# A minibinder against a MaoC-like domain, one mutation at a time

The starting design was a 66-residue minibinder that lay against its target, a MaoC-like domain-containing protein from a Rhodobiaceae bacterium, with one helix and one strand. All structures and binding outcomes described here were computed, not measured.

Target sequence: MNYKIGQKLDKWTFLVKQEYLVTWSQVLNDPNPIHLDNKKVEELGLGNKCINQGPANIAYILNCISSNFPEYQLIKINNKLNGNVFSDDRVSVEGQISDIEKKNDYLILSLFLDLHTQNQNNVLSSNAVIRLPNR

Starting binder: MKRIIKLLKLLAELEREVRKELPDAKSRNDIERDMTIEQEDGTTVRVTAKLTTKKKTVEFTFDYTD

Here is the predicted structure of the unmutated complex.
């Protein structure tokens, strides 16, 4: 596979449903009512739908990486959390290769990834460094 | 998927610690935690998670050497 700087990744998309927020709350031991009760979200002035968990949004970034590089090894990922994903949003993750370092037995790729929804751009920005086998 | 779930649980635990330690306006500090994840081949990876000022960034760094 010949990679190049600026090469776009295949887009990853996902429809967020309220039942998934409930499952995430259980898995993460996070009972914060903003994930479960849209009236609480309204009381706080944050919208009228439940807010997806921050860790779940990072999982979407990682899913995009996995779908593009099935054998990757994650070295580092930095995530800037700019906005919210809400229940019923359609998430889109896009990315590109920002740097390539070739070694004898492996490649190091730097990736820039961005998560957006139908209502908000740049909800989450990530810079990832991954290792790939060069065989 | 198991590695991803463990990472996300670590982030959730860090967020809970920040809420517990947020007394007043002066408590906007960076928080850092380490954990060890066992890989499928029995080896371990050391993961450092850092939540930076005002909780706007979270960074995971993986060390695959002992």
């Amino acid at each position: 596979m010949n990679y190049k700087i600026g090469q776009k990744l295949d887009k990853w998309t996902f429809l967020v449903k309220q039942e998934y927020l409930v499952t995430w709350s259980q898995v993460l031991n996070d009972p914060n009512p903003i994930h479960l009760d849209n009236k609480k979200v309204e009381e706080l002035g944050l919208g009228n739908k439940c807010i997806n968990q921050g860790p779940a949004n990072i999982a979407y970034i990682l899913n995009c990486i996995s779908s593009n590089f099935p054998e990757y090894q994650l070295i580092k990922i930095n995530n800037k959390l700019n906005g919210n994903v809400f229940s019923d949003d359609r998430v889109s993750v896009e990315g590109q290769i920002s740097d390539i370092e070739k070694k004898n037995d492996y490649l190091i790729l730097s990736l820039f990834l961005d998560l957006h929804t139908q209502n908000q751009n740049n909800v989450l920005s990530s810079n990832a460094v991954i290792r790939l086998p060069n065989r | 998927m198991k590695r991803i779930i463990k990472l996300l649980k670590l982030l959730a635990e860090l967020e809970r610690e920040v809420r517990k330690e947020l007394p007043d306006a002066k408590s906007r500090n960076d928080i850092e935690r380490d954990m060890t994840i066992e890989q499928e081949d029995g080896t371990t990876v050391r993961v450092t998670a850092k939540l930076t000022t005002k909780k706007k960034t979270v960074e995971f760094t993986f060390d695959y050497t002992d």

On the binder's first helix, I4, I5, L8 and L11 covered a hydrophobic patch formed by target W24, P55, I58, A59 and L62. Its third strand ran alongside a target strand, with backbone hydrogen bonds pairing binder K56, V58, F60 and F62 with target L81, N79, I77 and I75, respectively.

Each mutant was made from, and compared with, the best design so far, called the template. Mutations always refer to the binder.

## The strand pairing

Y64T replaced a tyrosine near the binder's C-terminus that rested on target Q73, L74 and I75 and hydrogen-bonded to the L74 backbone. The mutant was predicted to bind worse. Threonine bonded to the backbone of target I75, and the strand slid so that binder V58 paired with target L81. Losing the ring's broad contact may have outweighed the new bonds.

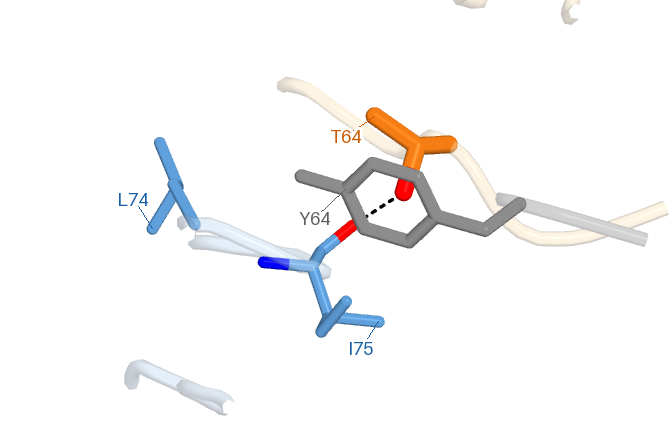
Y64T beside target L74 and I75, with the old binder laid onto the new pose (in close-ups, the old side chain is gray, the new one orange and target residues blue). Here and below, any dashes link polar atoms that lie close in one sampled model; some don't hold up in repeat predictions, and the text doesn't count them.

E59M changed a glutamate that formed a salt bridge with target K76 and a hydrogen bond with target N78. The calculation strongly disfavored it. No reliable pose emerged, so the cause is uncertain, though those polar contacts may have helped hold the starting alignment.

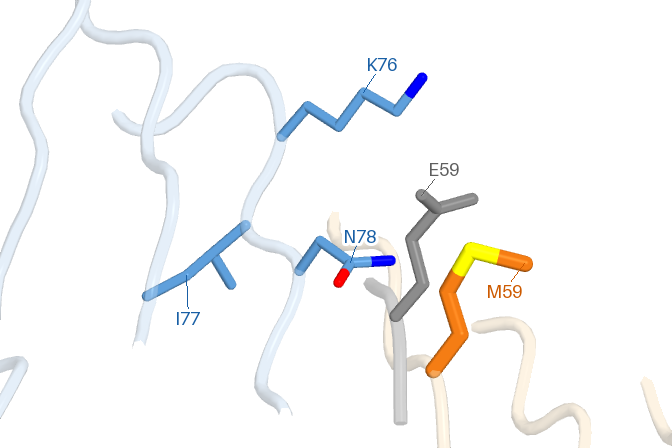
E59M laid onto the earlier pose, with target K76, I77 and N78.

D63E lengthened an acidic side chain that had no consistent contact with the target. Predicted binding was stronger, and the mutant became the template. Glutamate lay against target K76, and the strand shifted by two residues: binder V58, F60 and F62 now paired with target L81, N79 and I77.

A two-residue shift keeps side chains on the same face of a strand while changing their neighbors. Here it brought binder F60 against target I58, and binder E59 against target K80. Y64T had caused a similar slide without benefit, so the longer acid's reach toward the lysine may have mattered too.

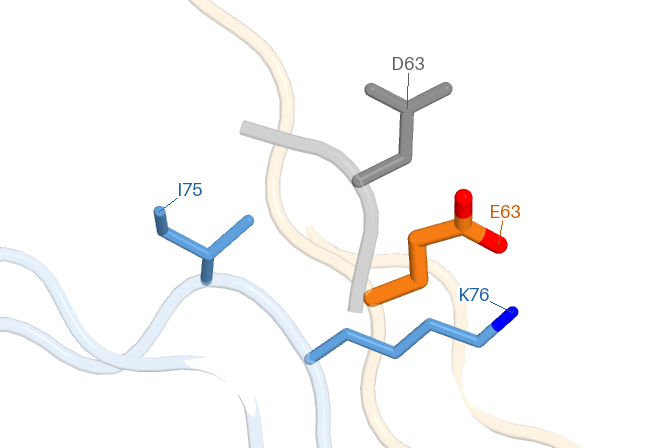
D63E near target I75 and K76, with the old binder laid onto the new pose.

E59M was tried again in this alignment, where the glutamate hydrogen-bonded to target N78 and leaned on target K80. The predicted effect was negative. Methionine kept the lysine contact but lost the hydrogen bond. This mutant alone could not separate the cost of that loss from a poor fit of the flexible methionine.

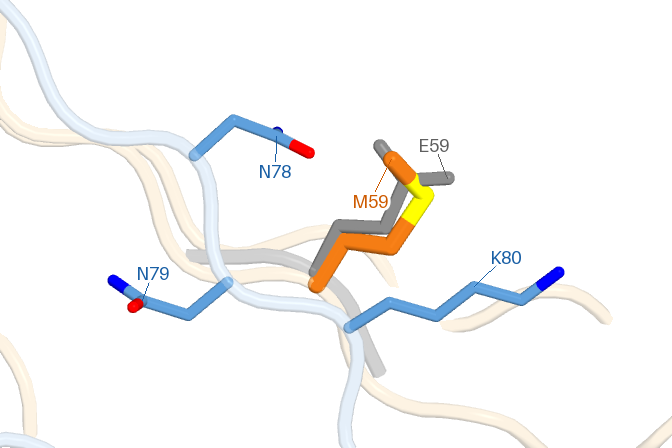
E59M with target N78, N79 and K80.

## The helix face

K9M altered a lysine lying against target V27 and L28. Predicted binding was essentially unchanged, and lysine stayed. Methionine touched the same residues, suggesting that this contact relied on the side chain's nonpolar stem more than its charge.

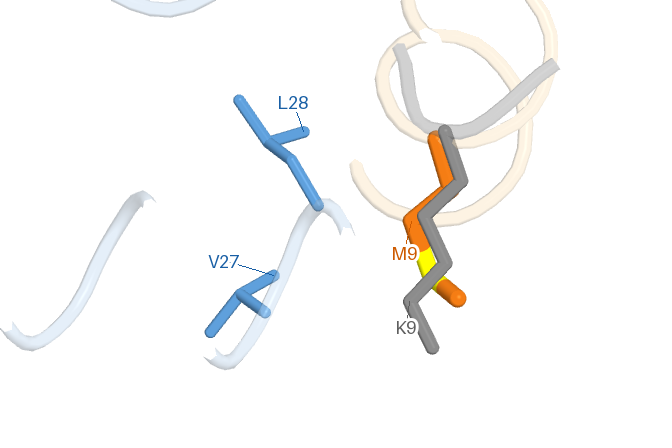
K9M with target V27 and L28.

L11F enlarged a leucine that only grazed target I58. The mutant was predicted to bind far worse, even though the ring reached target G54, P55, I58 and L81. The contacts do not explain the loss. One possibility is crowding, since binder F60 already occupied part of that surface.

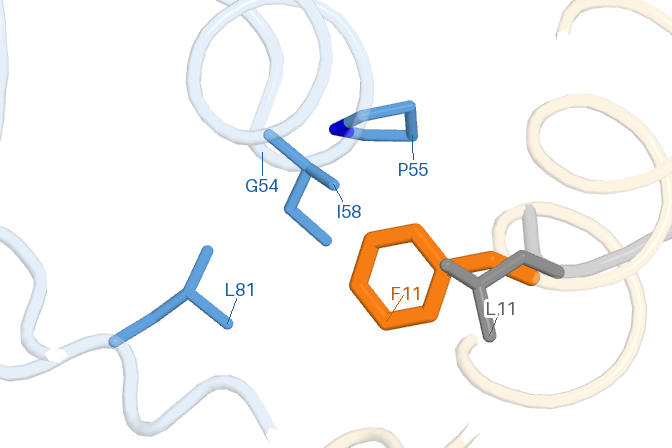
L11F with target G54, P55, I58 and L81.

R16E reversed the charge of an arginine that lightly brushed target L28, N29 and D30. Predicted binding was much weaker. Glutamate hydrogen-bonded to target N32, but both it and binder E15 ended up near the acidic target D30, making repulsion a likely cause. Farther along the helix, binder I5 lost touch with target W24, and binder L8 with target I58.

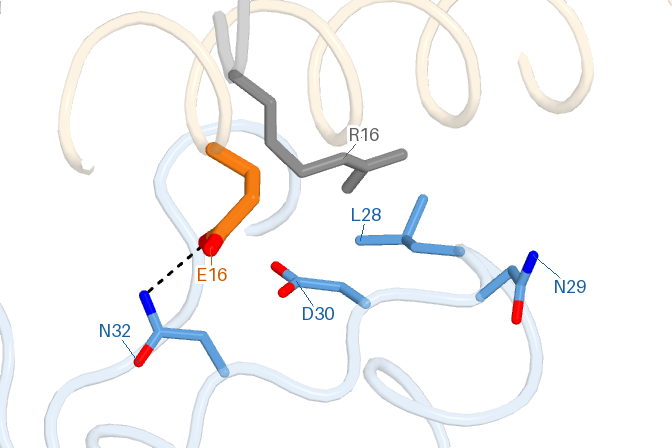
R16E with target L28, N29, D30 and N32.

## The strand opposite target N78 to L81

E59T shortened the glutamate that contacted target N78 and K80. The predicted effect was neutral, and the template was retained. Threonine only skimmed target N78, N79 and K80, which suggests that glutamate's charge and hydrogen bond were dispensable in this alignment, and that methionine's penalty had another source.

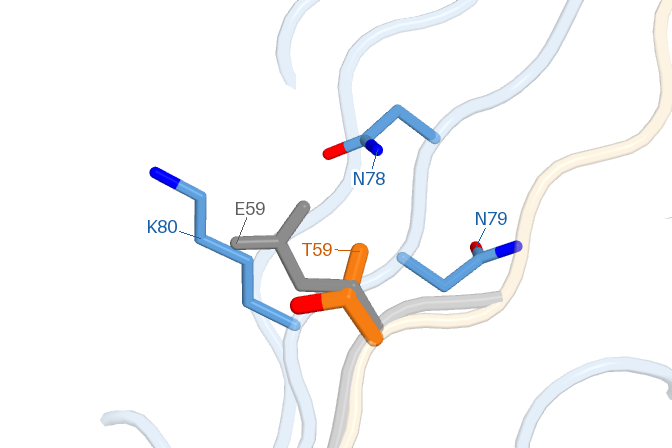
E59T with target N78, N79 and K80.

F60L removed an aromatic ring that sat on target I58 and L81, at a position paired with the target N79 backbone. The calculation had no clear preference, so phenylalanine remained. Leucine preserved those contacts and backbone bonds, apparently supplying enough hydrophobic bulk in this template.

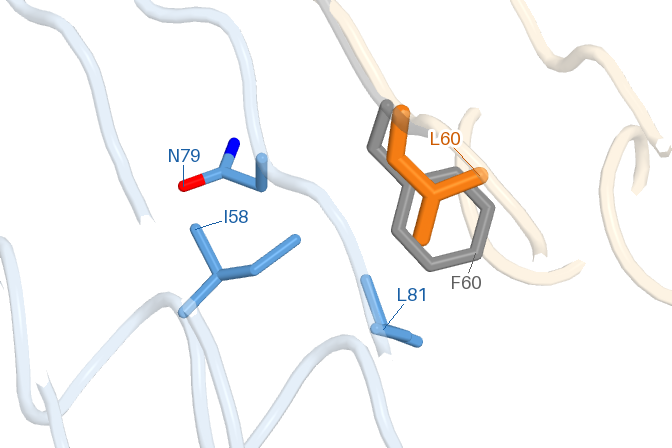
F60L with target I58, N79 and L81.

V58T swapped a methyl group for a hydroxyl on a valine whose backbone paired with target L81. It was disfavored by the calculation. The backbone bond survived, and the two side chains are nearly the same shape, so the likely cost was placing a polar group near the target's leucine.

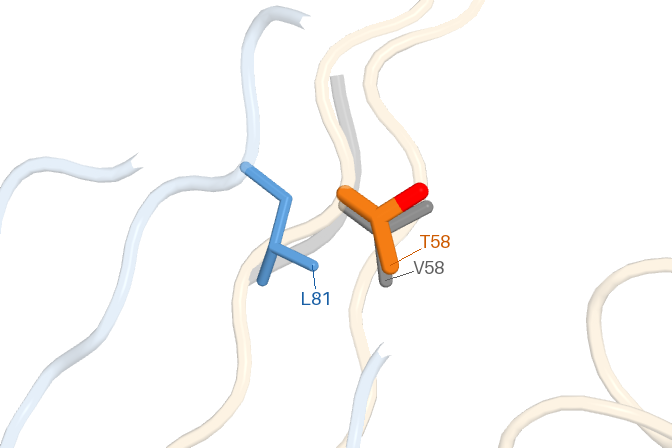
V58T with target L81.

E59K put a positive charge in place of the glutamate beside target N78 and K80. The predicted effect was strongly negative. The mutant had no trustworthy pose to inspect, but repulsion from target K80 is a plausible reason.

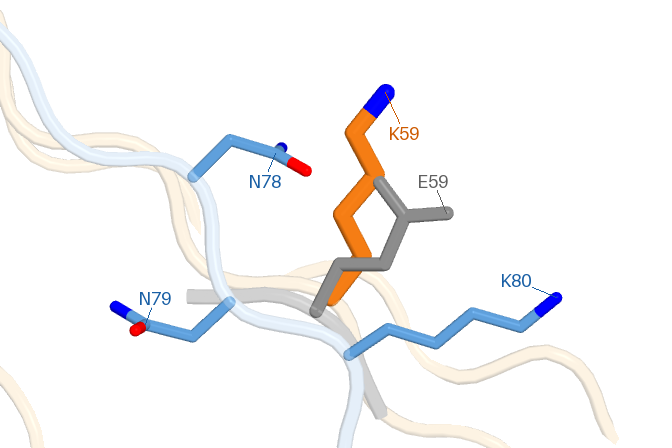
E59K laid onto the earlier pose, with target N78, N79 and K80.

V58I added a carbon to the valine that met target L81 through its backbone alone. The mutant was predicted to bind better and became the template, now carrying D63E+V58I. Isoleucine kept the backbone bond and also nestled against that leucine. Together with V58T, this pointed to a preference for a nonpolar side chain long enough to reach it.

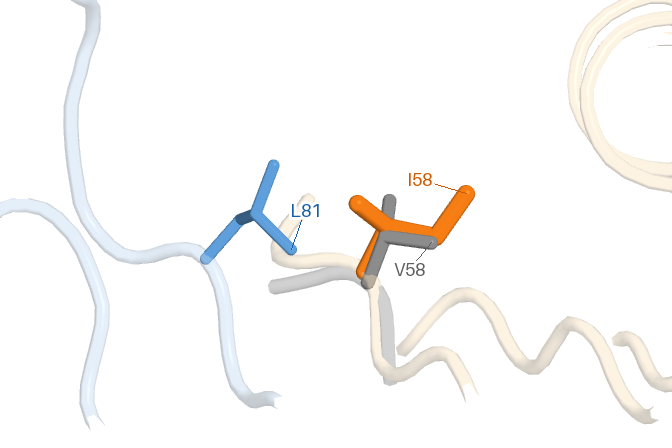
V58I with target L81.

F60L was repeated on this template, where the ring touched target G54, I58 and L81. Predicted binding was far weaker. The strand slipped back to its starting alignment, pairing binder L60 with target I77 and breaking the bond between binder I58 and target L81. With isoleucine at binder position 58, the ring may have been needed to hold the shifted alignment. A mutation that was neutral in one background had become costly in another.

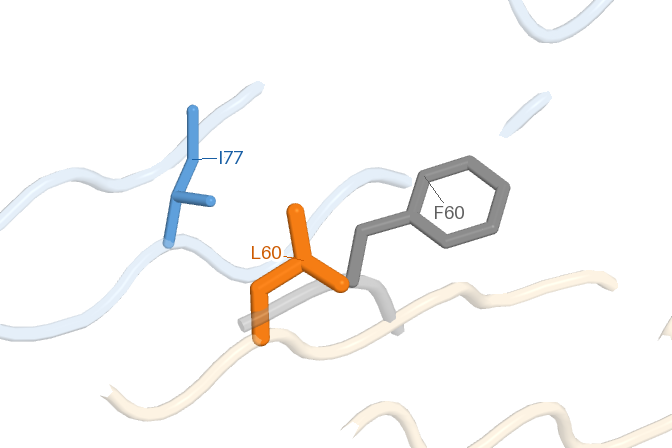
F60L near target I77, with the old binder laid onto the new pose.

I58L changed the branching of the binder isoleucine that paired with and rested on target L81. The mutant was predicted to bind about equally well, and isoleucine was kept. Leucine made the same contacts, so size and hydrophobicity seemed to matter more here than exact shape.

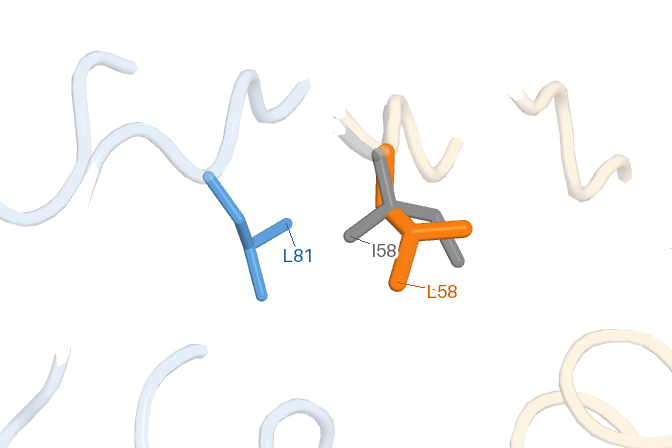
Binder mutation I58L with target L81.

## The middle of the paired strands

F62I replaced a phenylalanine that lay on target I77 and bonded to its backbone. The calculation favored the mutation, and it joined the template. Isoleucine kept both interactions, while binder F60 gained contact with target P55 and binder K9 lost contact with target V27. Beta-branched residues suit strands, and the smaller side chain may also have let the nearby ring settle more fully.

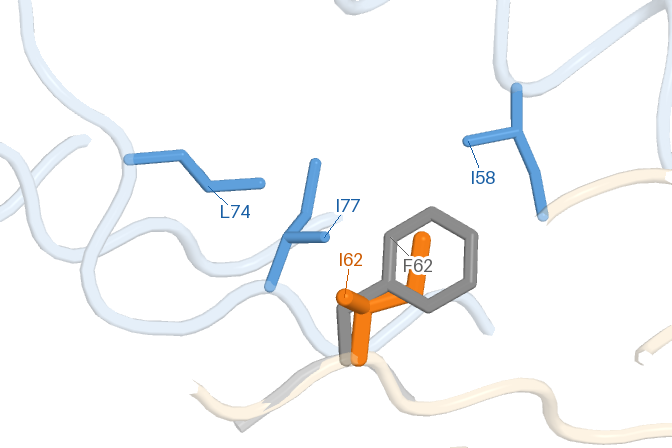
F62I with target I58, L74 and I77.

E59L removed the glutamate's charge where it touched target N78 and K80 and hydrogen-bonded to the former. Predicted binding hardly moved, and glutamate stayed. Leucine retained only the lysine contact, again suggesting that the hydrogen bond was optional. The contacts do not explain why leucine was tolerated when methionine, on earlier templates, was not.

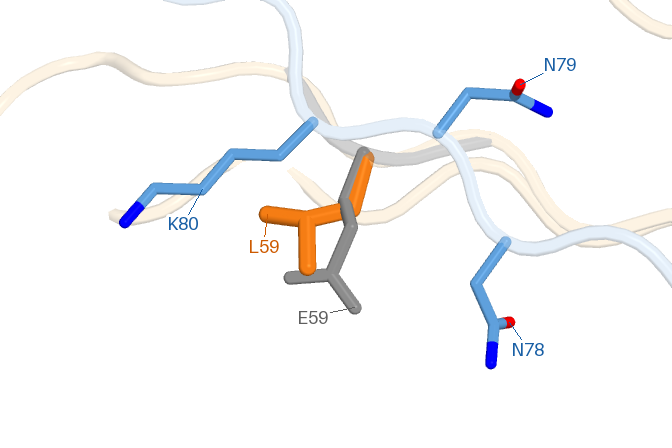
E59L with target N78, N79 and K80.

F60I replaced the ring that now spanned target G54, P55, I58 and L81. The mutant was predicted to bind much worse. Isoleucine held the backbone pairing with target N79 but no longer reached G54 or P55. The helix contacts also rearranged: some were gained, but binder I4, I5 and L8 lost target L62, W24 and I58, respectively. The ring probably helped seat both helix and strand.

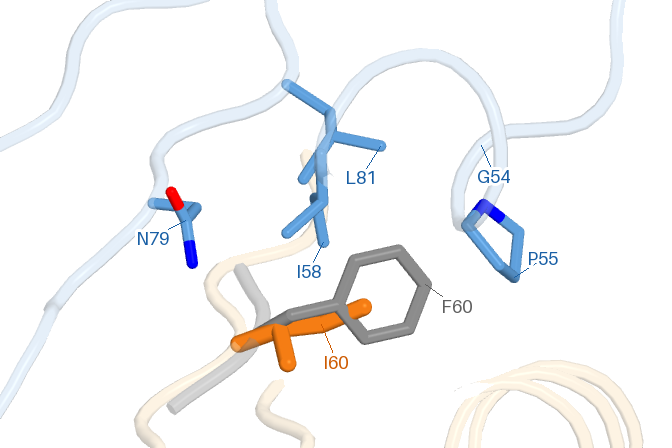
F60I with target G54, P55, I58, N79 and L81.

## The whole interface

The best design was D63E+V58I+F62I. It was predicted to bind far better than the starting design, with a confidently modelled interface.

Final binder: MKRIIKLLKLLAELEREVRKELPDAKSRNDIERDMTIEQEDGTTVRVTAKLTTKKKTIEFTIEYTD

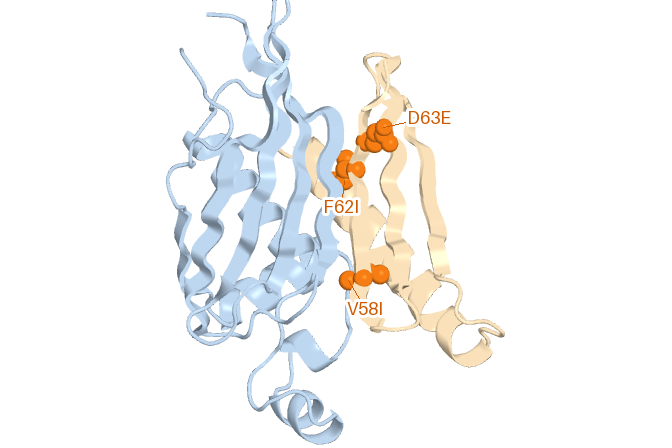
The final complex, with the target pale blue, the binder pale orange and the side chains changed by D63E+V58I+F62I as orange spheres.

The predictions favored a binder strand whose positions 58, 60, 62 and 64 paired with target L81, N79, I77 and I75, each carrying a hydrophobic or aromatic side chain. Position 58 did best with isoleucine or leucine, and position 62 preferred isoleucine to phenylalanine. Position 60 called for phenylalanine, with leucine tolerated only in the template that had valine at 58. Tyrosine did better than threonine at 64, though this was tested only on the starting design.

On the strand's other face, the predictions favored glutamate over aspartate at binder position 63, beside target K76, and accepted glutamate, threonine or leucine at 59. On the helix, the nonpolar I4, I5 and L8, which were never varied, covered target W24, P55, I58 and L62. Binder position 9 took lysine or methionine, and binder R16 bonded to the target N29 backbone.

The changes to avoid, by these predictions, were an acid at binder position 16 near target D30, lysine or methionine at 59, a polar threonine at 58, a bulky ring at 11, and a smaller aliphatic side chain in place of the ring at 60.